Designing a nanobody against a YCII-related domain-containing protein

The target is a YCII-related domain-containing protein from a Myxococcaceae bacterium.

Target sequence: MPTPLEPRYFLCKLLPPRASFASDMTPTERAAMESHVQYWTAKMVEGVALLFGPVLDPAGAWGVGVVRVEDEAALRRLQDEDPAIRAGIGLRYETLPMARVVSPIVEA

Starting nanobody, numbered sequentially along the chain: EVQLVESGGGLVQAGGSLGLSCSASGLTSRGAVLGWYRQAPGKQREFVARITVGRIAEYADTVKGRFTISRDNAKNTVYLQMNSLKPEDTAVYYCSSLQISMAIYWGQGTLVTVSS

Computed backbone of the complex, before any changes:
């Protein structure tokens, strides 16, 4: 008995190829990351991305995102199309399902 | 292209004060987290201070209470007021800009020497 009306939420962690990535990006890496920002900004306008930004981890900066999608397959397609991933520069996602999201943006 | 230009470095006696400034220019610097790192000879570059566009400041423990970071958002300029300087504060100080893209851009550095 399916209940497809409730959206799924995922915490997405974009992991750099090296701990120093934020501080020593090449021009190619910087260009890919700028396209990545444009991509997820557009996804925010579409209501798919709830937030994203760099996390100031002492062990090396990484990217956080929270997305609202129909299912994991939809999430995988979004991540596969991310310019940062398509650039083939060693960035990868780790993703965790969220049980619930509470924010002013959700259920407004 | 992001460009960062530091100024204000020099020689100062222990217990003295020095102010650094950094002009940031480029496509994405308006919303950036601006900051300062430093590198002493033979050591790794270390965090000193950073400040958000909303003026929320964070400091390394070694400088809390002595250093103050501030920014002028209209001029896209970040400042570091350094008081009660110690010889161990001797380092090349680098202005930094952390972009939404996760990229950190660096200035060329300005040398601060604190003599006893």
């Amino acid at each position: 008995m399916p209940t497809p009306l409730e959206p799924r939420y995922f915490l997405c962690k974009l992991l750099p190829p090296r701990a120093s990535f934020a501080s020593d990006m090449t021009p190619t890496e910087r260009a890919a990351m700028e396209s990545h920002v444009q991509y997820w900004t557009a996804k925010m306008v579409e209501g798919v991305a709830l937030l994203f930004g760099p996390v100031l981890d002492p062990a090396g900066a990484w990217g956080v995102g929270v997305v609202r999608v129909e299912d994991e397959a939809a999430l995988r397609r979004l991540q596969d199309e991310d310019p940062a991933i398509r650039a083939g520069i060693g960035l990868r996602y780790e993703t965790l399902p969220m049980a619930r999201v509470v924010s002013p943006i959700v259920e407004a | 292209e992001v460009q960062l230009v530091e100024s204000g470095g020099g020689l100062v006696q222990a217990g003295g004060s020095l102010g650094l400034s950094c002009s940031a220019s480029g496509l994405t610097s308006r919303g950036a987290v601006l900051g300062w790192y430093r590198q002493a000879p033979g050591k790794q570059r270390e965090f000193v201070a950073r400040i958000t566009v909303g003026r929320i400041a964070e400091y390394a423990d070694t400088v809390k209470g002595r250093f103050t970071i501030s920014r002028d958002n209209a001029k896209n300029t970040v400042y570091l007021q350094m008081n009660s300087l110690k010889p161990e504060d001797t380092a090349v100080y680098y202005c930094s800009s952390l972009q939404i893209s996760m990229a950190i851009y660096w200035g060329q550095g300005t040398l601060v020497t604190v003599s006893s």

All structures and binding outcomes here are computed, and none rests on a measurement.

What do Q99K and I104L do in the nanobody's CDR3 loop? Gln99 only grazes the target's Pro54, while Ile104 rests against target Ala22 and Ser23 and makes a backbone-to-backbone hydrogen bond with Ala22.

Prediction: The variant scores about level with the starting design, which remains the running best. Lys99 stays on the fringe. Leu104 keeps the old contacts and adds a hydrogen bond from its backbone to target Arg30, with no evident gain.

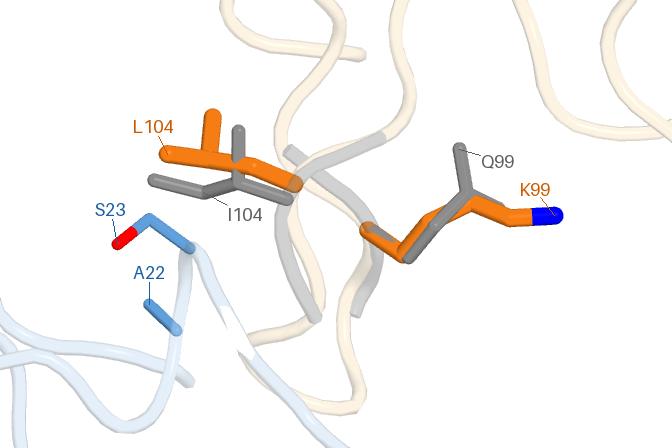
I104L and Q99K with target Ala22 and Ser23, showing old side chains in gray, new ones in orange and target residues in blue. The close-ups each come from a single predicted structure, whose polar contacts are dashed; a bond that most other predictions lack is treated as absent in the text.

How about L98V with S101R? In CDR3, Leu98 leans on Leu56 in a target loop, and Ser101 sits against Met33 in a target helix.

Prediction: This design is far less likely to bind, by the model, and has no reliable placement on the target. Valine may be too short, or arginine too bulky, but the pair cannot separate these explanations.

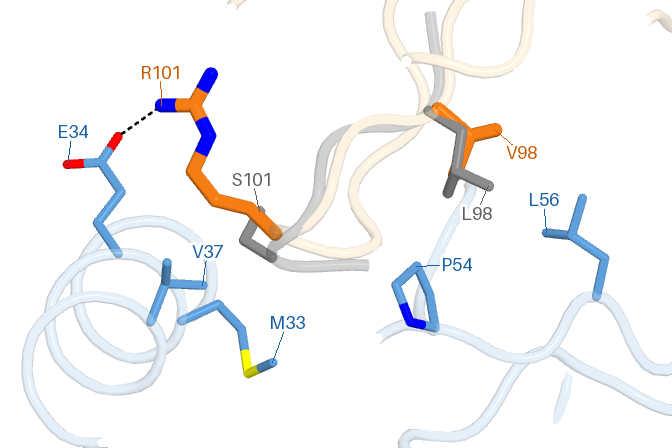
S101R and L98V with target Met33, Glu34, Val37, Pro54 and Leu56.

What if S101R comes with I104F instead? These replace the serine beside target Met33 and the isoleucine on target Ala22 and Ser23.

Prediction: It scores far below the running best, again without a dependable binding position. The shared arginine suggests limited room at 101, though the phenylalanine may also contribute.

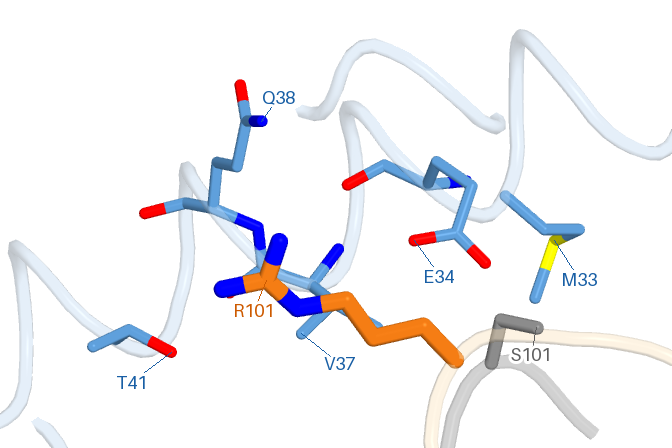
S101R, laid onto the earlier design's pose, with target Met33, Glu34, Val37, Gln38 and Thr41.

What follows from M102L and I104H? The nanobody's Met102 nestles among target Phe21, Met33, Pro54 and Trp62, a hydrophobic cluster, while Ile104 covers target Ala22 and Ser23.

Prediction: The variant is expected to be a much weaker binder, and the model cannot settle on a complex. Branched leucine may not fit where flexible methionine does, and histidine's polar ring may suit 104 poorly.

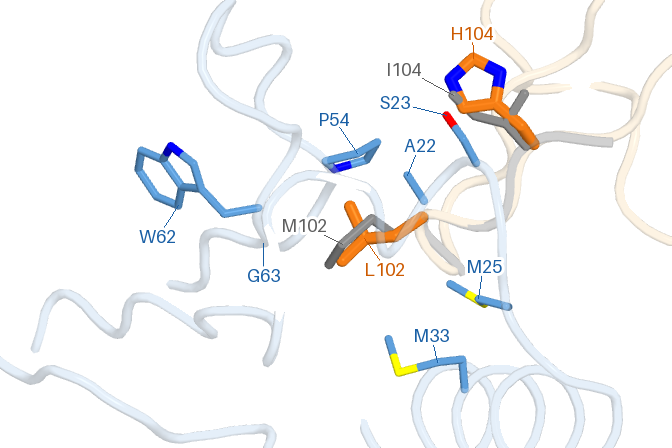
M102L and I104H with target Ala22, Ser23, Met25, Met33, Pro54, Trp62 and Gly63.

How does T28A combine with I104L? Thr28, in CDR1, has no lasting contact with the target, and Ile104 still lies on target Ala22 and Ser23.

Prediction: It scores much the same as the running best, so neither swap is kept. Ala28 stays out of contact, and Leu104 again adds its backbone bond to target Arg30. Leucine and isoleucine look roughly interchangeable here.

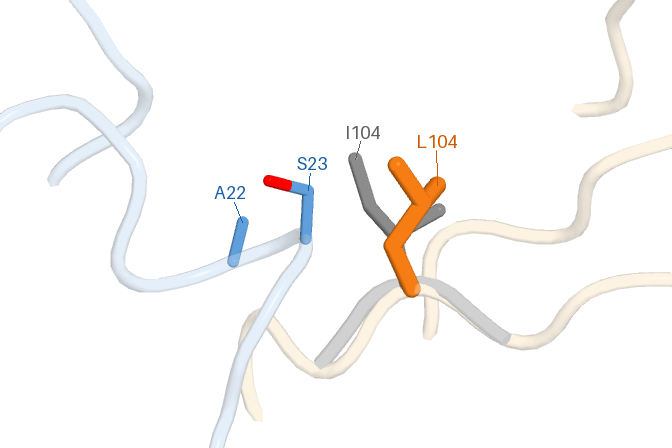
I104L with target Ala22 and Ser23.

What comes of Q99K with M102Y? Gln99 brushes target Pro54, and Met102 occupies the cluster around target Phe21 and Trp62.

Prediction: By the model, binding is far less likely, and no trustworthy arrangement emerges. Lys99 was tolerated in the first trial, so suspicion falls on the rigid, hydroxyl-tipped ring at 102.

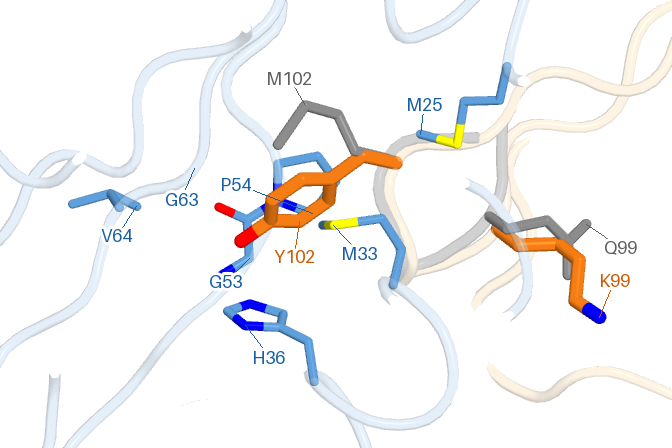
M102Y and Q99K with target Met25, Met33, His36, Gly53, Pro54, Gly63 and Val64.

Where do I104M and Y105E lead? Ile104 sits on target Ala22 and Ser23, and its CDR3 neighbor Tyr105 lies against Arg30 on a target helix.

Prediction: This design is expected to be a stronger binder and becomes the running best, carrying both swaps forward. Glu105 forms a salt bridge with Arg30. Met104 gives up the side-chain packing, but its backbone bonds to both Ala22 and Arg30. Leu104 made those bonds without a gain, so the charge pairing is the likelier cause, although the swaps are not tested apart.

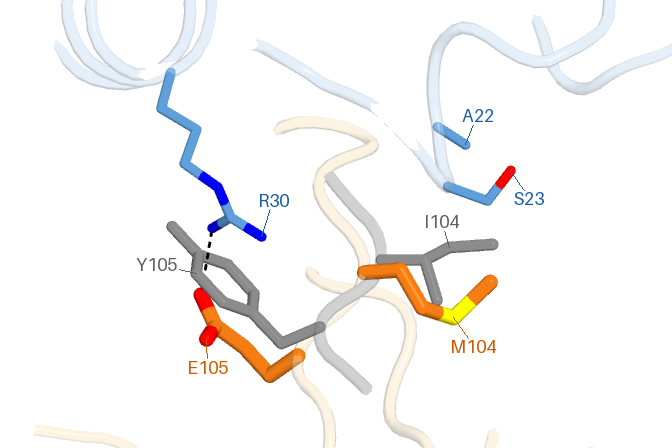
I104M and Y105E with target Ala22, Ser23 and Arg30.

What is the effect of M102E and A103P? Met102 now contacts target Pro54, Ala61 and Trp62, and Ala103, also in CDR3, touches Met25 in a target loop.

Prediction: The pair scores far below the running best and leaves the binding position uncertain. Burying a charge among hydrophobic residues is usually costly, and proline could distort the backbone next to the hydrogen bonds at 104.

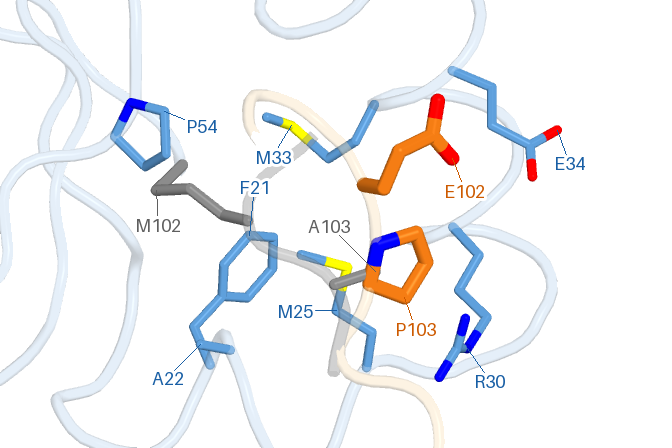
M102E and A103P, laid onto the earlier design's pose, with target Phe21, Ala22, Met25, Arg30, Met33, Glu34 and Pro54.

How does the design respond to I100K and M102Y? Ile100, in CDR3, meets target Val37 and Phe52, while Met102 lies by target Pro54, Ala61 and Trp62.

Prediction: A much weaker binder is expected. Lys100 keeps Val37 but loses Phe52. Tyr102 leaves Ala61 and Trp62 for target Met33, His36, Val37, Gly53 and Gly63, keeping Pro54 and hydrogen bonding to the Gly53 backbone. Ala103 also reaches target Arg30. These additions may not repay the cost of fitting a ring and a charge into a largely hydrophobic surface.

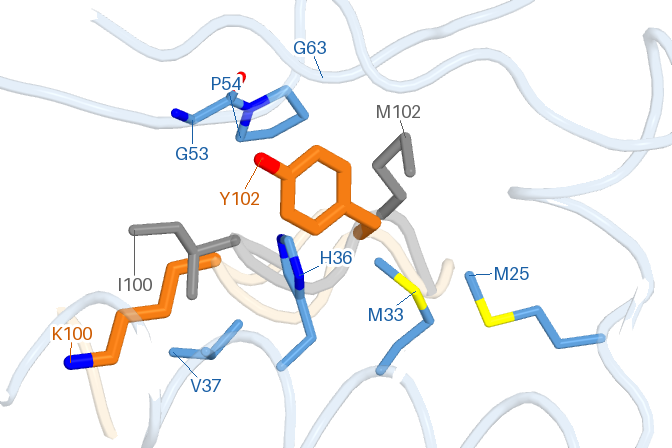
M102Y and I100K with target Met25, Met33, His36, Val37, Gly53, Pro54 and Gly63.

What about A103F and M104L? Ala103 touches target Met25, and the backbone of Met104 bonds to target Ala22 and Arg30.

Prediction: The variant scores below the running best. Phe103 contacts both Met25 and Arg30, while Leu104 rests on Ala22 and Ser23, keeping the bond to Ala22 but losing the one to Arg30. Leucine made that bond earlier, so the neighboring ring may be nudging Arg30 away.

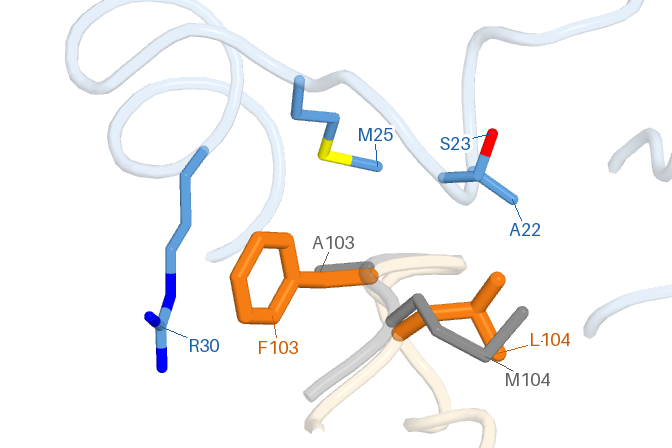
M104L and A103F with target Ala22, Ser23, Met25 and Arg30.

What happens with V53A and L98M? Val53, in CDR2, makes no consistent target contact, and Leu98 now only skims target Ala22 and Leu56.

Prediction: The result is more likely to bind, by the model, and both swaps join the running best. Met98 settles against target Pro54 and Leu56, plausibly because its longer, flexible chain can follow this hydrophobic surface. Ala53 remains out of contact, though an indirect contribution is possible.

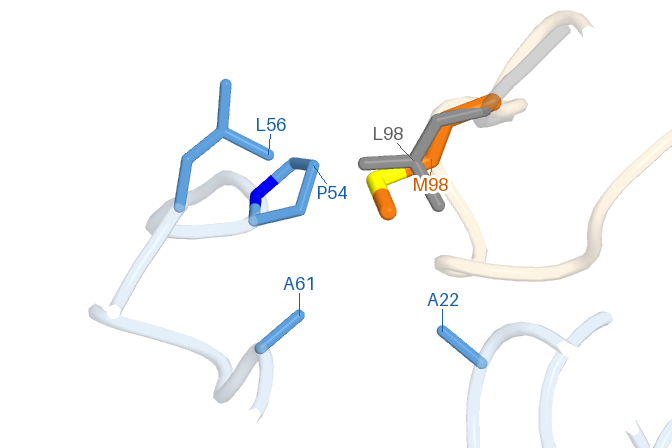
L98M with target Ala22, Pro54, Leu56 and Ala61.

How do M98L and M102Y fare together? Met98 lies on target Pro54 and Leu56, and Met102 on target Phe21, Pro54, Ala61 and Trp62.

Prediction: They score far below the running best. Leu98 keeps the same partners. Tyr102 holds on to Pro54 and Trp62 but trades Phe21 and Ala61 for target Met33, Gly53 and Gly63, again bonding to the Gly53 backbone. Every pair containing this tyrosine has dropped sharply, which suggests a poor fit despite the hydrogen bond.

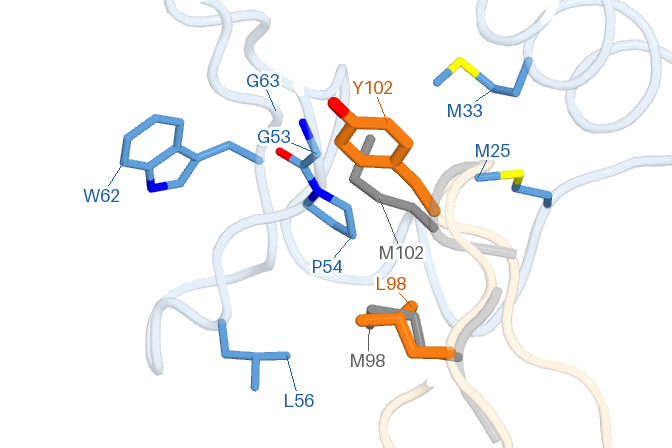
M102Y and M98L with target Met25, Met33, Gly53, Pro54, Leu56, Trp62 and Gly63.

What do A57I and Q99R bring? Ala57, in CDR2, has no regular contact with the target, and Gln99 is still at the edge of target Pro54.

Prediction: The design scores above the running best and replaces it, with both swaps retained. Arg99 lies against Glu34 on the target helix and forms a salt bridge with it, despite the like charge of target Arg30 nearby. The nanobody's Ser101 now touches and hydrogen bonds to Glu34 too, while Ile57 makes no steady contact. Lysine formed no such bridge in the first trial, so arginine's reach and broad charged tip may matter.

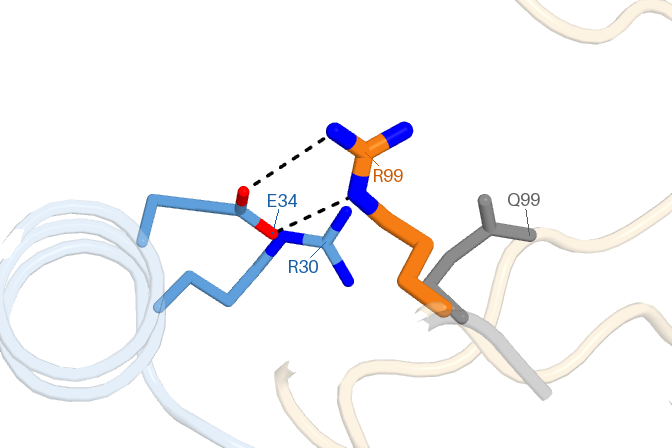
Q99R with target Arg30 and Glu34.

What changes with R99N and S101D? Both old residues engage target Glu34, Arg99 by a salt bridge and Ser101 by a hydrogen bond, and the serine also touches target Met33.

Prediction: This variant is expected to be a weaker binder. Asn99 only brushes target Pro54, and Asp101 keeps Met33 but puts a negative charge near Glu34, probably turning attraction into repulsion. Elsewhere, the nanobody's Tyr37, Met98 and Met102 lose target Ser23, Pro54 and Phe21 respectively, while Ile100 and Met104 pick up target Phe52 and Ala22.

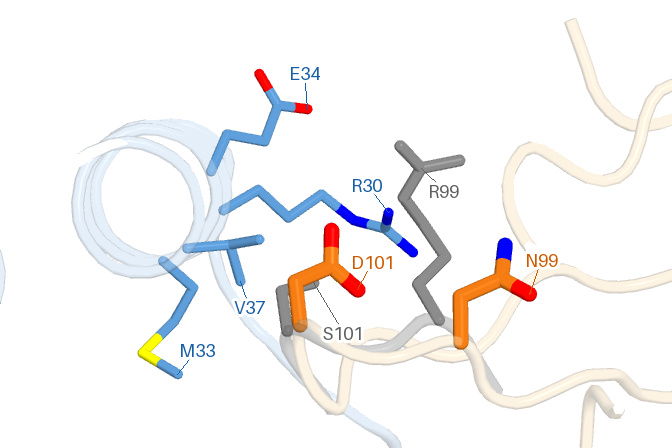
S101D and R99N with target Arg30, Met33, Glu34 and Val37.

What is the outcome of A103L and M104F? Ala103 sits against target Met25 and Arg30, and Met104 touches target Ser23 while its backbone bonds to Ala22 and Arg30.

Prediction: The model rates binding as far less likely and finds no convincing placement. Extra bulk may crowd this stretch, consistent with the earlier pairs that put phenylalanine at 103 or 104.

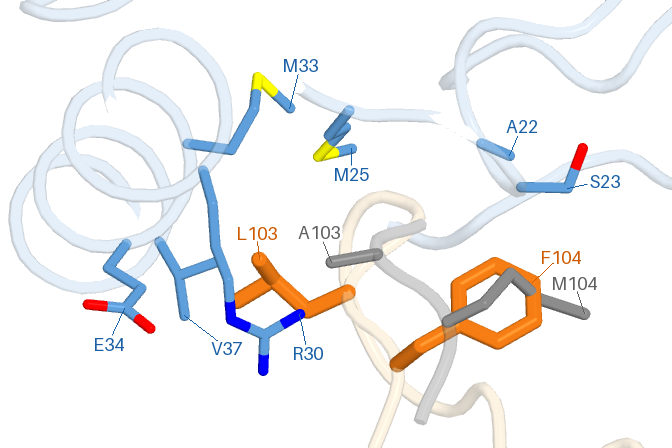
A103L and M104F with target Ala22, Ser23, Met25, Arg30, Met33, Glu34 and Val37.

And M98F with S101G? Met98 covers target Pro54 and Leu56, while Ser101 contacts target Met33 and hydrogen bonds to Glu34.

Prediction: The variant scores far below the running best, with its position on the target unresolved. Phenylalanine may be too rigid at 98, while glycine removes the hydroxyl and may loosen the loop.

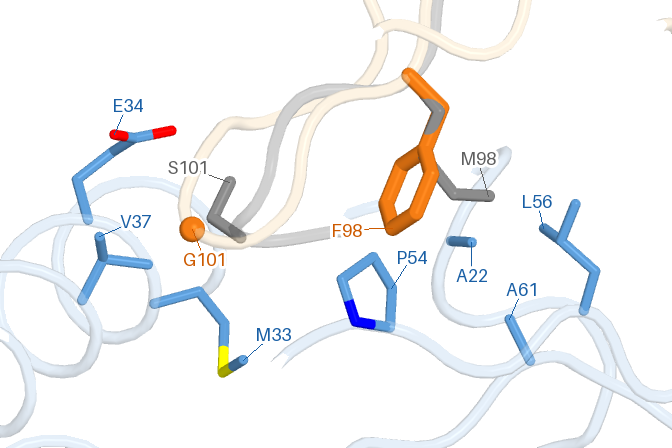
S101G and M98F, laid onto the earlier design's pose, with target Ala22, Met33, Glu34, Val37, Pro54, Leu56 and Ala61.

The best design overall carries V53A, A57I, L98M, Q99R, I104M and Y105E. It is expected to be a much stronger binder than the start, and its interface is predicted with confidence.

Final sequence: EVQLVESGGGLVQAGGSLGLSCSASGLTSRGAVLGWYRQAPGKQREFVARITAGRIIEYADTVKGRFTISRDNAKNTVYLQMNSLKPEDTAVYYCSSMRISMAMEWGQGTLVTVSS

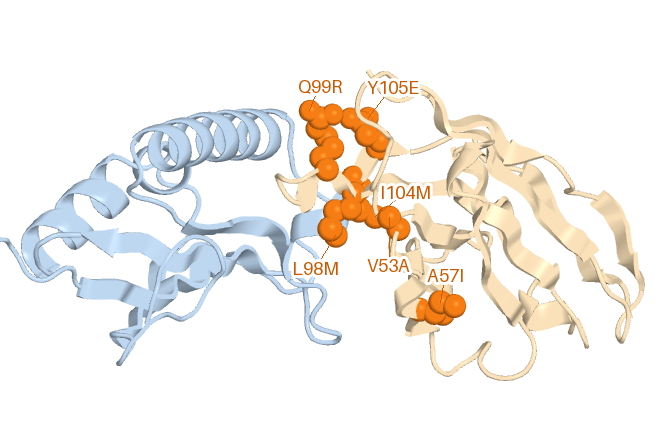
The whole final complex, with the target pale blue, the nanobody pale orange and side chains that differ from the start as orange spheres.

The predictions favor an interface carried by CDR3, with flexible hydrophobic side chains flanked by matched charges. They favor methionine at 102 among target Phe21, Pro54, Ala61 and Trp62, methionine at 98 on Pro54 and Leu56, and isoleucine at 100 on Val37. On the target helix, they favor Arg99 and Ser101 facing Glu34, and Glu105 facing Arg30. Position 103 appears best kept as alanine, and 104 needs a non-aromatic hydrophobic residue whose backbone can bond to target Ala22 and Arg30. Around the edges, the nanobody's Val33 and Arg50 touch target Leu56, its Glu58 touches target Pro58, and its Tyr37 and Trp106 touch target Ser23.

Because the swaps come in pairs, individual blame remains an inference. Still, the predictions argue against replacing Met102, placing rings at 98, 103 or 104, putting lysine at 100, or exchanging the small, neutral Ser101 for a charged residue or glycine.